# Mutating a minibinder against an SDR family oxidoreductase

The starting design is an 89-residue minibinder that lies across its target, a partial SDR family oxidoreductase from Mesorhizobium sp. J8. All structures and binding effects here are computed predictions, with no experimental measurements behind them.

Target: MLVGRDRVRGQKVLQSVQKHDCQAELMLGDVADSAFADQVIESTVKRFGKVSVLVNGAGIIRRGNAVETSDGEWRQTFEANVSGVFYFSRAAVRAMRTSGGGSIVNIASNVGLVGCPGLVAYCASKGAVVSLTQAMALDHAKEHISINAVCPGAVDTPMLVSAHRTPVTAAGVLQRNIDSNPQGRVATPKEIASLTVFLASDDARHITGVAVPIDGGFTAG

Starting binder: SELLEQLEGNFELFRELVEEAYEKNKDTDEAIIIVGAAPVIVKNENGEPELREYAPAIDRKAKDLTLEELEELVDEAYEIVKKELEENE

In silico complex, binder last:
Amino acid sequence: MLVGRDRVRGQKVLQSVQKHDCQAELMLGDVADSAFADQVIESTVKRFGKVSVLVNGAGIIRRGNAVETSDGEWRQTFEANVSGVFYFSRAAVRAMRTSGGGSIVNIASNVGLVGCPGLVAYCASKGAVVSLTQAMALDHAKEHISINAVCPGAVDTPMLVSAHRTPVTAAGVLQRNIDSNPQGRVATPKEIASLTVFLASDDARHITGVAVPIDGGFTAG
Amino acid sequence: SELLEQLEGNFELFRELVEEAYEKNKDTDEAIIIVGAAPVIVKNENGEPELREYAPAIDRKAKDLTLEELEELVDEAYEIVKKELEENE
């Protein structure tokens, strides 16, 4: 039970899962712990010689307006969605700049580009990711490091129905998101992944500092 | 639970990212790191709920694994984090 300061006021948990005869590693740990980010990148460089691509995936969502959002919910949202992205991105740039460059793609949200009622912490955190993407892209462009954000709208996953402050059904939430979408549907996880991998690829090497909505046109109007 | 739904959603995206990265890079030596958040609530030393986040990170040269082997790693990671989430409720 130990241990440490705030982020460590939980505990550090680090696990590795390694398949027999493979050169893949799965590392589990606290994204709000910068030492975990450094260890993941260091392990990657030690095993594979370099880091070519970093994808900072989805974070957490805590719903609420300003007076409904506790200090803990605010802090947890920023630790997961902002600090974790920064720690991994900083560690990745340190490795990429010494090995010829690379690509970072951050999964933000369309509500990082526009606001959404009842999502103050989430919106703020995803807006921070968009801004961080732009700043880092400018700072590291001459090091051959591209840094871009993908900004999904609603995606057909269990996360879509999570953390609501009132009773909801999965079908009801899905239908509301369908009805408000200019294309009349929500995105699939595969569509988000396809854009992400394109932005990470050499085909996108002149694209840096952008925040690309993939939301069926929700933010265009 | 709310955290279980977020875990499932994050892992659905994580799996698709791994699959797309594999298909795009299966003939290369590129190392790809994908970080996803896996929220877990544990009790702290005072017995109070405390949020911790665990991120699966996969680093792999695409040509060293089959897609099936990579998906098995993702599924194993999901079960490890799910089990930890359930044990800390």

Binder strand 1 pairs with the target's backbone at Ser52, Val53, Val55 and Gly57, and strand 3 pairs with its Glu25, Met27, Gly29 and Val31. Helix 1 rests against the target around Pro158 and from Pro189 to Val197, while helix 2 meets its Val17, Leu26 and Leu28. Each round mutates the current lead, the best design so far, and is compared with it.

## Round 1: E8W

Q: What does tryptophan do in place of Glu8 in helix 1?

A: E8W comes out behind in the prediction and is dropped. Both side chains touch target Pro158, so the large ring finds no new partner. The binder moves, trading a salt bridge to target Asp203 for one to Lys50.

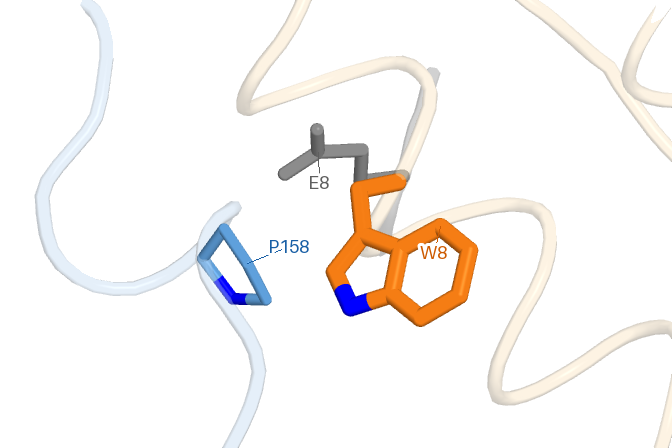
E8W beside target Pro158, with the old side chain gray, the new one orange and target residues blue. Each close-up shows one of several predicted models, with close polar atoms joined by dashes; a bond that most other predictions lack is treated as absent in the text.

## Round 2: Y54N

Q: What follows when Tyr54 in strand 3 becomes asparagine?

A: Predicted binding is about the same, and the current lead stays. The ring's contact with target Gly29 disappears, but the binder resettles with new salt bridges to target Arg62 and Lys50, which may offset its losses.

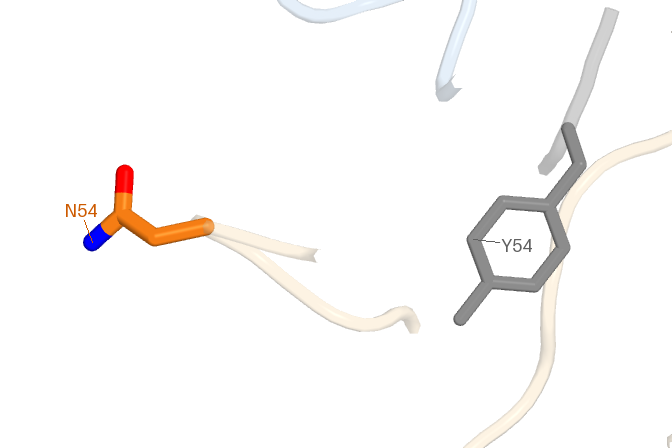
Y54N, with the old binder overlaid on the new pose and no target residue near enough to draw.

## Round 3: L51V

Q: How does valine compare with Leu51 in strand 3?

A: L51V brings a large predicted gain and is carried forward. Leucine lay against target Gln76, whereas valine only grazes Gln76 and Arg62. Elsewhere, binder Ala31 adds a hydrogen bond to target Ser52, and binder Tyr54 reaches target Leu14. The shorter, β-branched residue may favor the strand's shape, though its own contacts do not explain the gain.

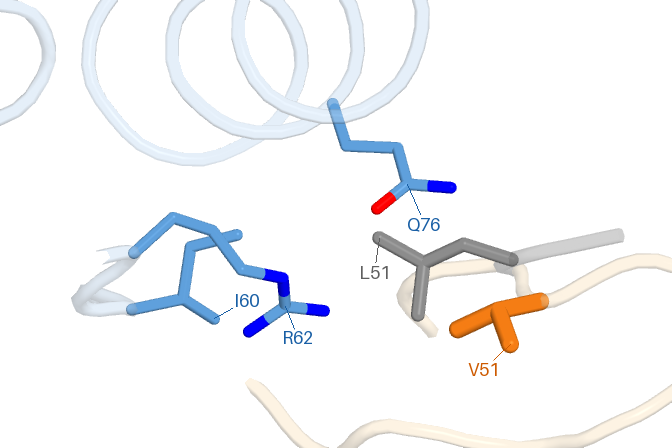
L51V with target Ile60, Arg62 and Gln76.

## Round 4: A21G

Q: Does removing the methyl group of Ala21 in helix 1 matter?

A: The prediction is essentially unchanged, and A21G is not kept. Either residue only skims target Val197, suggesting a minor role, although binder Glu20 loses contact with target Ser194 and Val197.

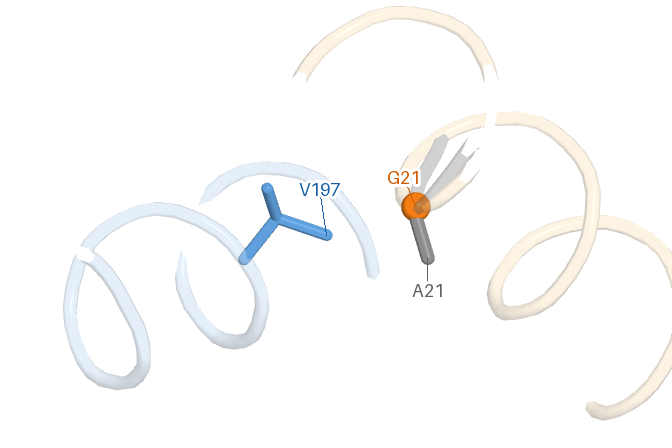
A21G near target Val197.

## Round 5: L3M

Q: What happens when methionine replaces Leu3, early in helix 1?

A: The modelled interface deteriorates sharply, so leucine stays. It only brushed target Arg62, and methionine has no lasting partner. The binder shifts, losing contacts such as its Ala31 with target Phe48, but the local change does not explain so large an effect.

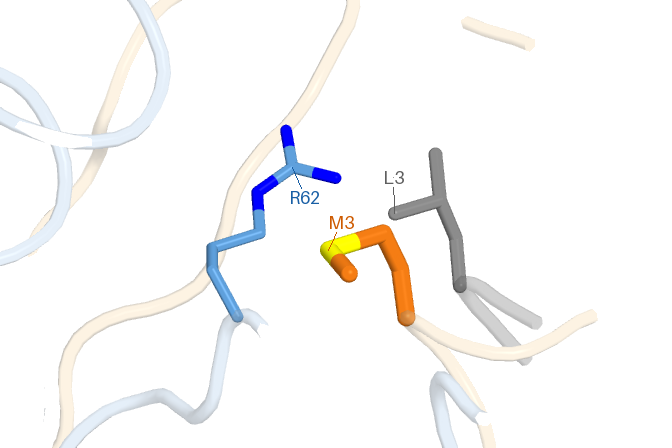
L3M near target Arg62.

## Round 6: A37R

Q: How does arginine fare at Ala37, in the loop after strand 1?

A: A37R is predicted to strengthen binding and joins the current lead. Alanine hardly reached target Ala58 and Gly59. Arginine lies along target Val31, Gly59 and Ala80 and hydrogen-bonds to the Ala80 backbone. Its long chain and polar tip probably fill space that alanine left unused.

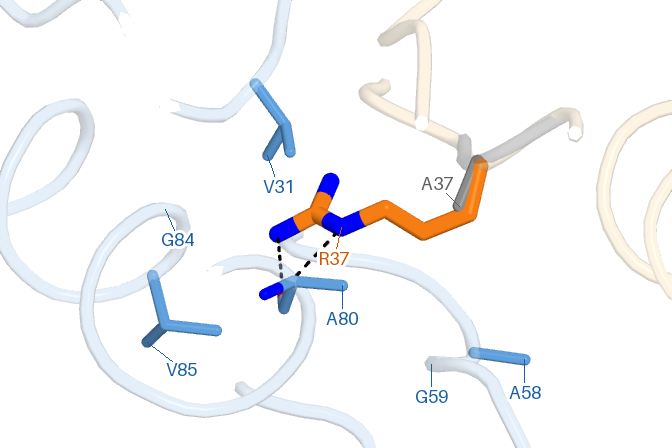
A37R among target Val31, Ala58, Gly59, Ala80, Gly84 and Val85.

## Round 7: A31P, D59F and V74I

Q: What do these mutations in strand 1, strand 3 and helix 2 do together?

A: They produce a large predicted loss and are discarded. Proline, which lacks a backbone NH, loses Ala31's pairing with target Ser52 and Val53. Phe59 touches target Gln23 and Phe48 but forfeits Asp59's hydrogen bonds to Glu25 and Thr44 and its salt bridge to Arg47. Position 74 stays clear of the target. Either set of lost bonds could be responsible.

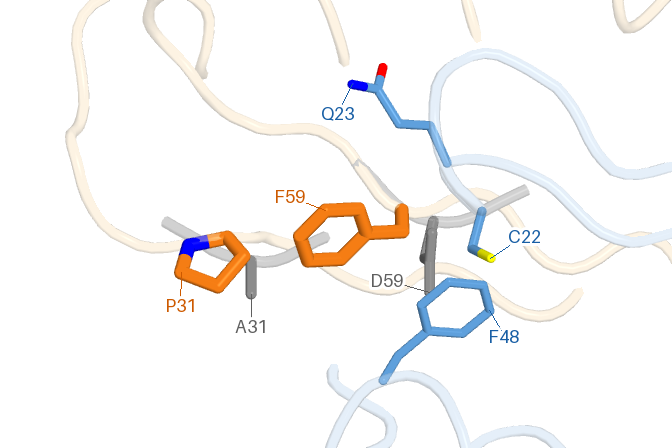
D59F and A31P with target Cys22, Gln23 and Phe48, the old binder overlaid on the new pose.

## Round 8: R15Y

Q: What comes of exchanging Arg15 in helix 1 for tyrosine?

A: Predicted binding is much weaker, and the current lead stands. Neither residue holds a contact with the target. Binder Arg60 loses target Ala24 while small gains appear elsewhere, leaving the result unexplained.

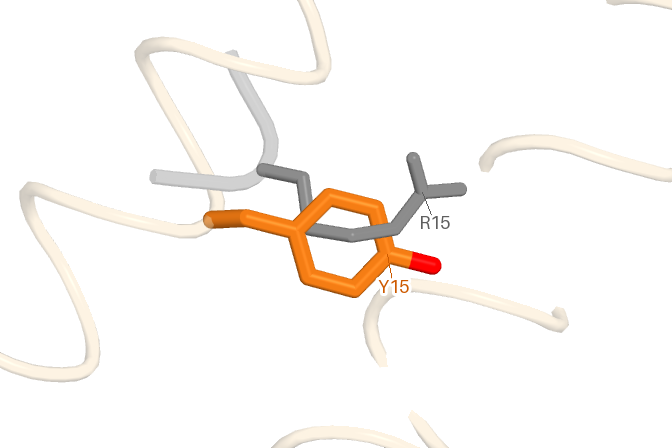
R15Y, with no target residue near enough to draw.

## Round 9: E12L, Y54N and K63S

Q: How does this combination, spanning helix 1, strand 3 and a loop, perform?

A: It comes out far behind in the prediction and is dropped. Leu12 keeps target Thr157 but loses Pro158, and position 63 has no stable partner either way. Tyr54 by now hydrogen-bonds to target Arg9 and covers Leu28, Gly29 and Asp30, whereas asparagine only grazes Leu28. Y54N may cost more than in round 2, but it is not isolated here.

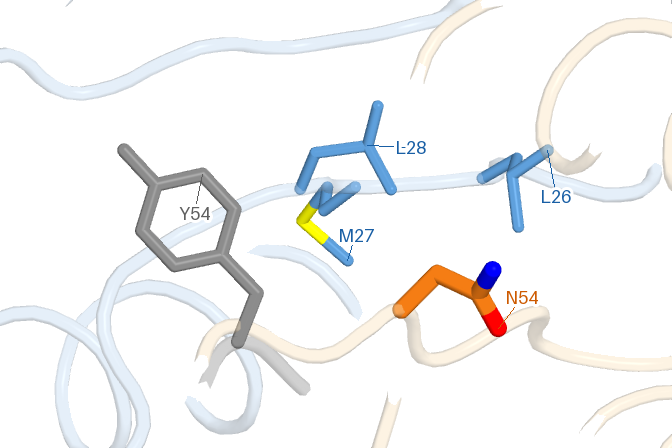
Y54N with target Leu26, Met27 and Leu28, the old binder overlaid on the new pose.

## Round 10: E8L, E12D and Y54Q

Q: What results from changing two helix 1 glutamates along with Tyr54?

A: The trio is predicted to weaken binding greatly and is set aside. Leu8 loses target Pro158, the shorter Asp12 scarcely reaches Thr157 and Pro158, and Gln54 gives up most of the ring's contacts. Strand 3 also loses backbone bonds to target Met27 and Val31. The cost may be shared.

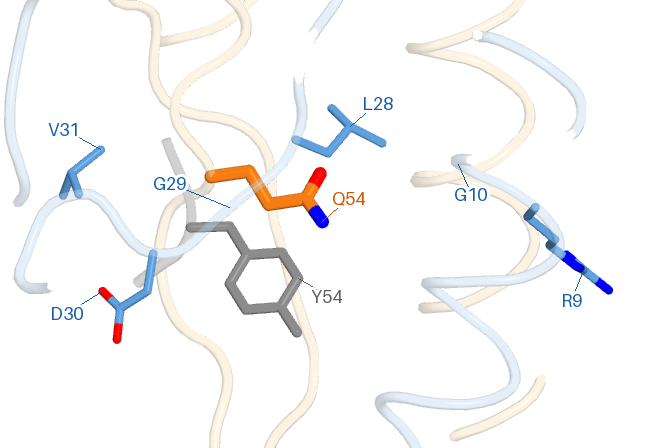
Y54Q with target Arg9, Gly10, Leu28, Gly29, Asp30 and Val31.

## Round 11: I33R

Q: What is the effect of arginine at Ile33 in strand 1?

A: The predicted loss is large, so isoleucine remains. It nestled against target Thr44, Val51 and Leu54. Arginine instead sits by the like-charged Lys50, the backbone bond to target Val55 breaks, and the binder shifts. This mostly nonpolar pocket appears to suit a long, charged side chain poorly.

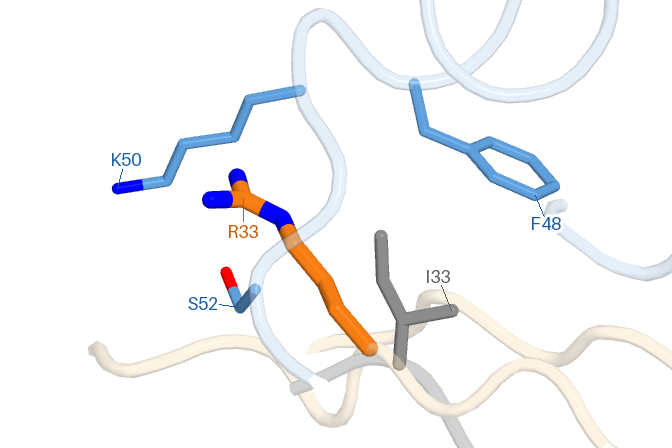
I33R with target Phe48, Lys50 and Ser52, the old binder overlaid on the new pose.

## Round 12: Q6I, L17S and D59R

Q: How do two helix 1 mutations fare alongside a charge reversal in strand 3?

A: They fall far behind in the prediction and are rejected. The variant cannot be placed reliably, so its contacts are unknown. Gln6 had hydrogen-bonded to the target's Ile61 backbone, Leu17 had met its Val55, Ala193 and Thr196, and Asp59 had paired with its Arg47. Lost nonpolar packing and charge repulsion are both plausible causes.

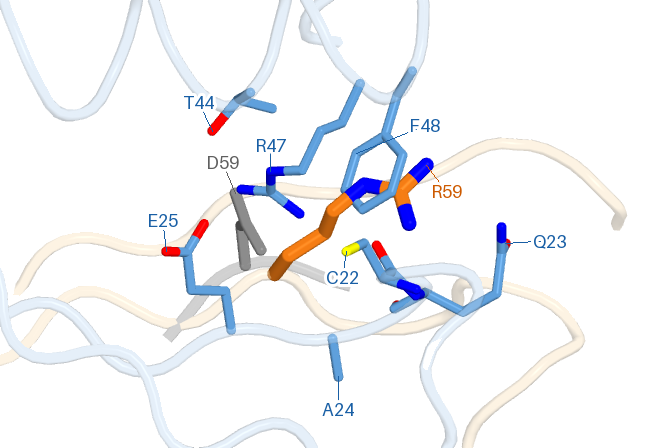
D59R, overlaid on the earlier design's pose, with target Cys22 to Glu25, Thr44, Arg47 and Phe48.

## Round 13: R15Y, I33V and R60F

Q: What happens when helix 1, strand 1 and strand 3 each take one mutation?

A: The modelled interface improves, and all three are carried forward. Val33 keeps the backbone pairing and target Thr44 and Leu54, exchanging Val51 for Ile41. Phe60 meets target Ala24 as arginine did, and Tyr15 still has no partner. No single mutation can be credited, and R15Y's poor showing alone suggests that context matters.

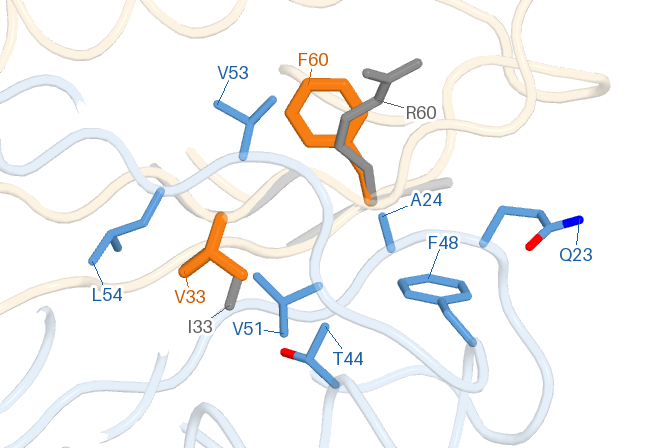
I33V and R60F with target Gln23, Ala24, Thr44, Phe48, Val51, Val53 and Leu54.

## Round 14: E2Y, F60E and E76S

Q: What follows from mutating both helices together with strand 3?

A: Predicted binding is far weaker, and none is kept. Position 2 loses its hydrogen bond to the target's Ala163 backbone, position 60 loses target Ala24, and position 76 loses target Val17. The binder also moves, so the individual costs cannot be separated.

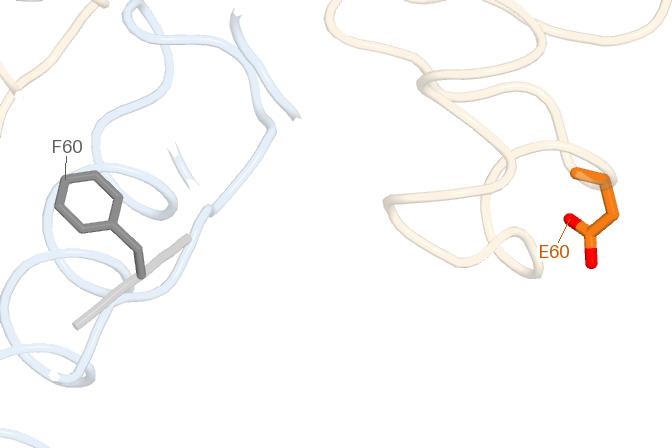
F60E, with the old binder overlaid on the new pose and no target residue near enough to draw.

## Round 15: R52L

Q: What does leucine do in place of Arg52 in strand 3?

A: The prediction hardly changes, and the current lead is retained. Salt bridges to target Asp30 and Glu79 give way to a glancing contact with Asp30. They may contribute little overall, as is common when charges could interact with water instead.

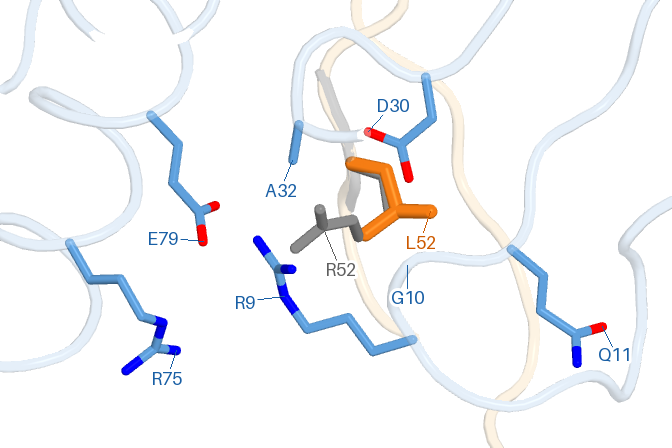
R52L with target Arg9, Gly10, Gln11, Asp30, Ala32, Arg75 and Glu79.

## Round 16: L13F, Y54F and K63N

Q: How do two phenylalanines and a loop asparagine fare?

A: They come out level in the prediction and are not adopted. Phe13 keeps target Pro189 and Ile192 and adds Ala58 and Ile107. Phe54 preserves tyrosine's contacts and adds target Val13, while Asn63 loses a faint touch on target Gln23. Extra contacts need not mean stronger predicted binding.

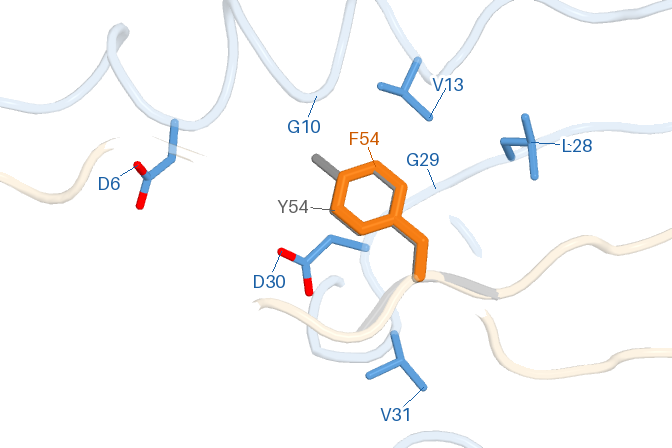
Y54F with target Asp6, Gly10, Val13, Leu28, Gly29, Asp30 and Val31.

## The resulting design

The best design comes from round 13 and carries R15Y, I33V, A37R, L51V and R60F. It comes out far ahead of the start in the prediction, with a confidently modelled interface.

Final binder: SELLEQLEGNFELFYELVEEAYEKNKDTDEAIVIVGRAPVIVKNENGEPEVREYAPAIDFKAKDLTLEELEELVDEAYEIVKKELEENE

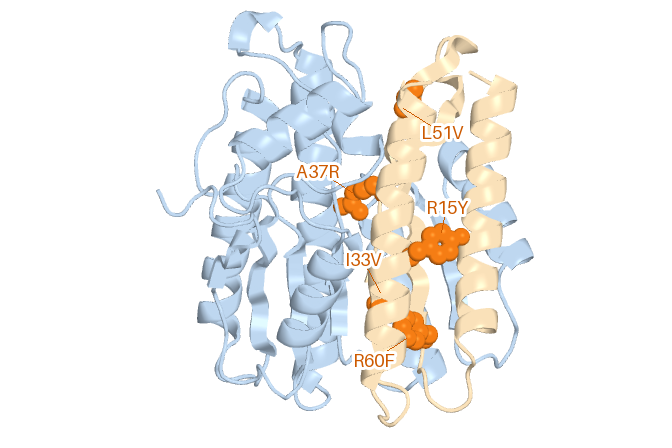
The final complex, with the target pale blue, the binder pale orange and side chains that differ from the start as orange spheres.

## What this target wants

The predictions favor intact backbone pairing through binder positions 31, 33 and 35 in strand 1 and 53, 55, 57 and 59 in strand 3. Position 33 suits a branched nonpolar side chain against target Thr44 and Leu54. The clearest single-mutation predicted gains come from a compact valine at 51 and an arginine at 37 that reaches the target's Ala80 backbone.

With less certainty, since the evidence comes from combined mutations, they favor Leu17 against target Val55 and Ala193, Asp59 beside target Thr44 and Arg47, and an aromatic ring at 54 over target Leu28 to Asp30. They disfavor arginine at 33, tryptophan at 8, methionine at 3 and probably proline at 31.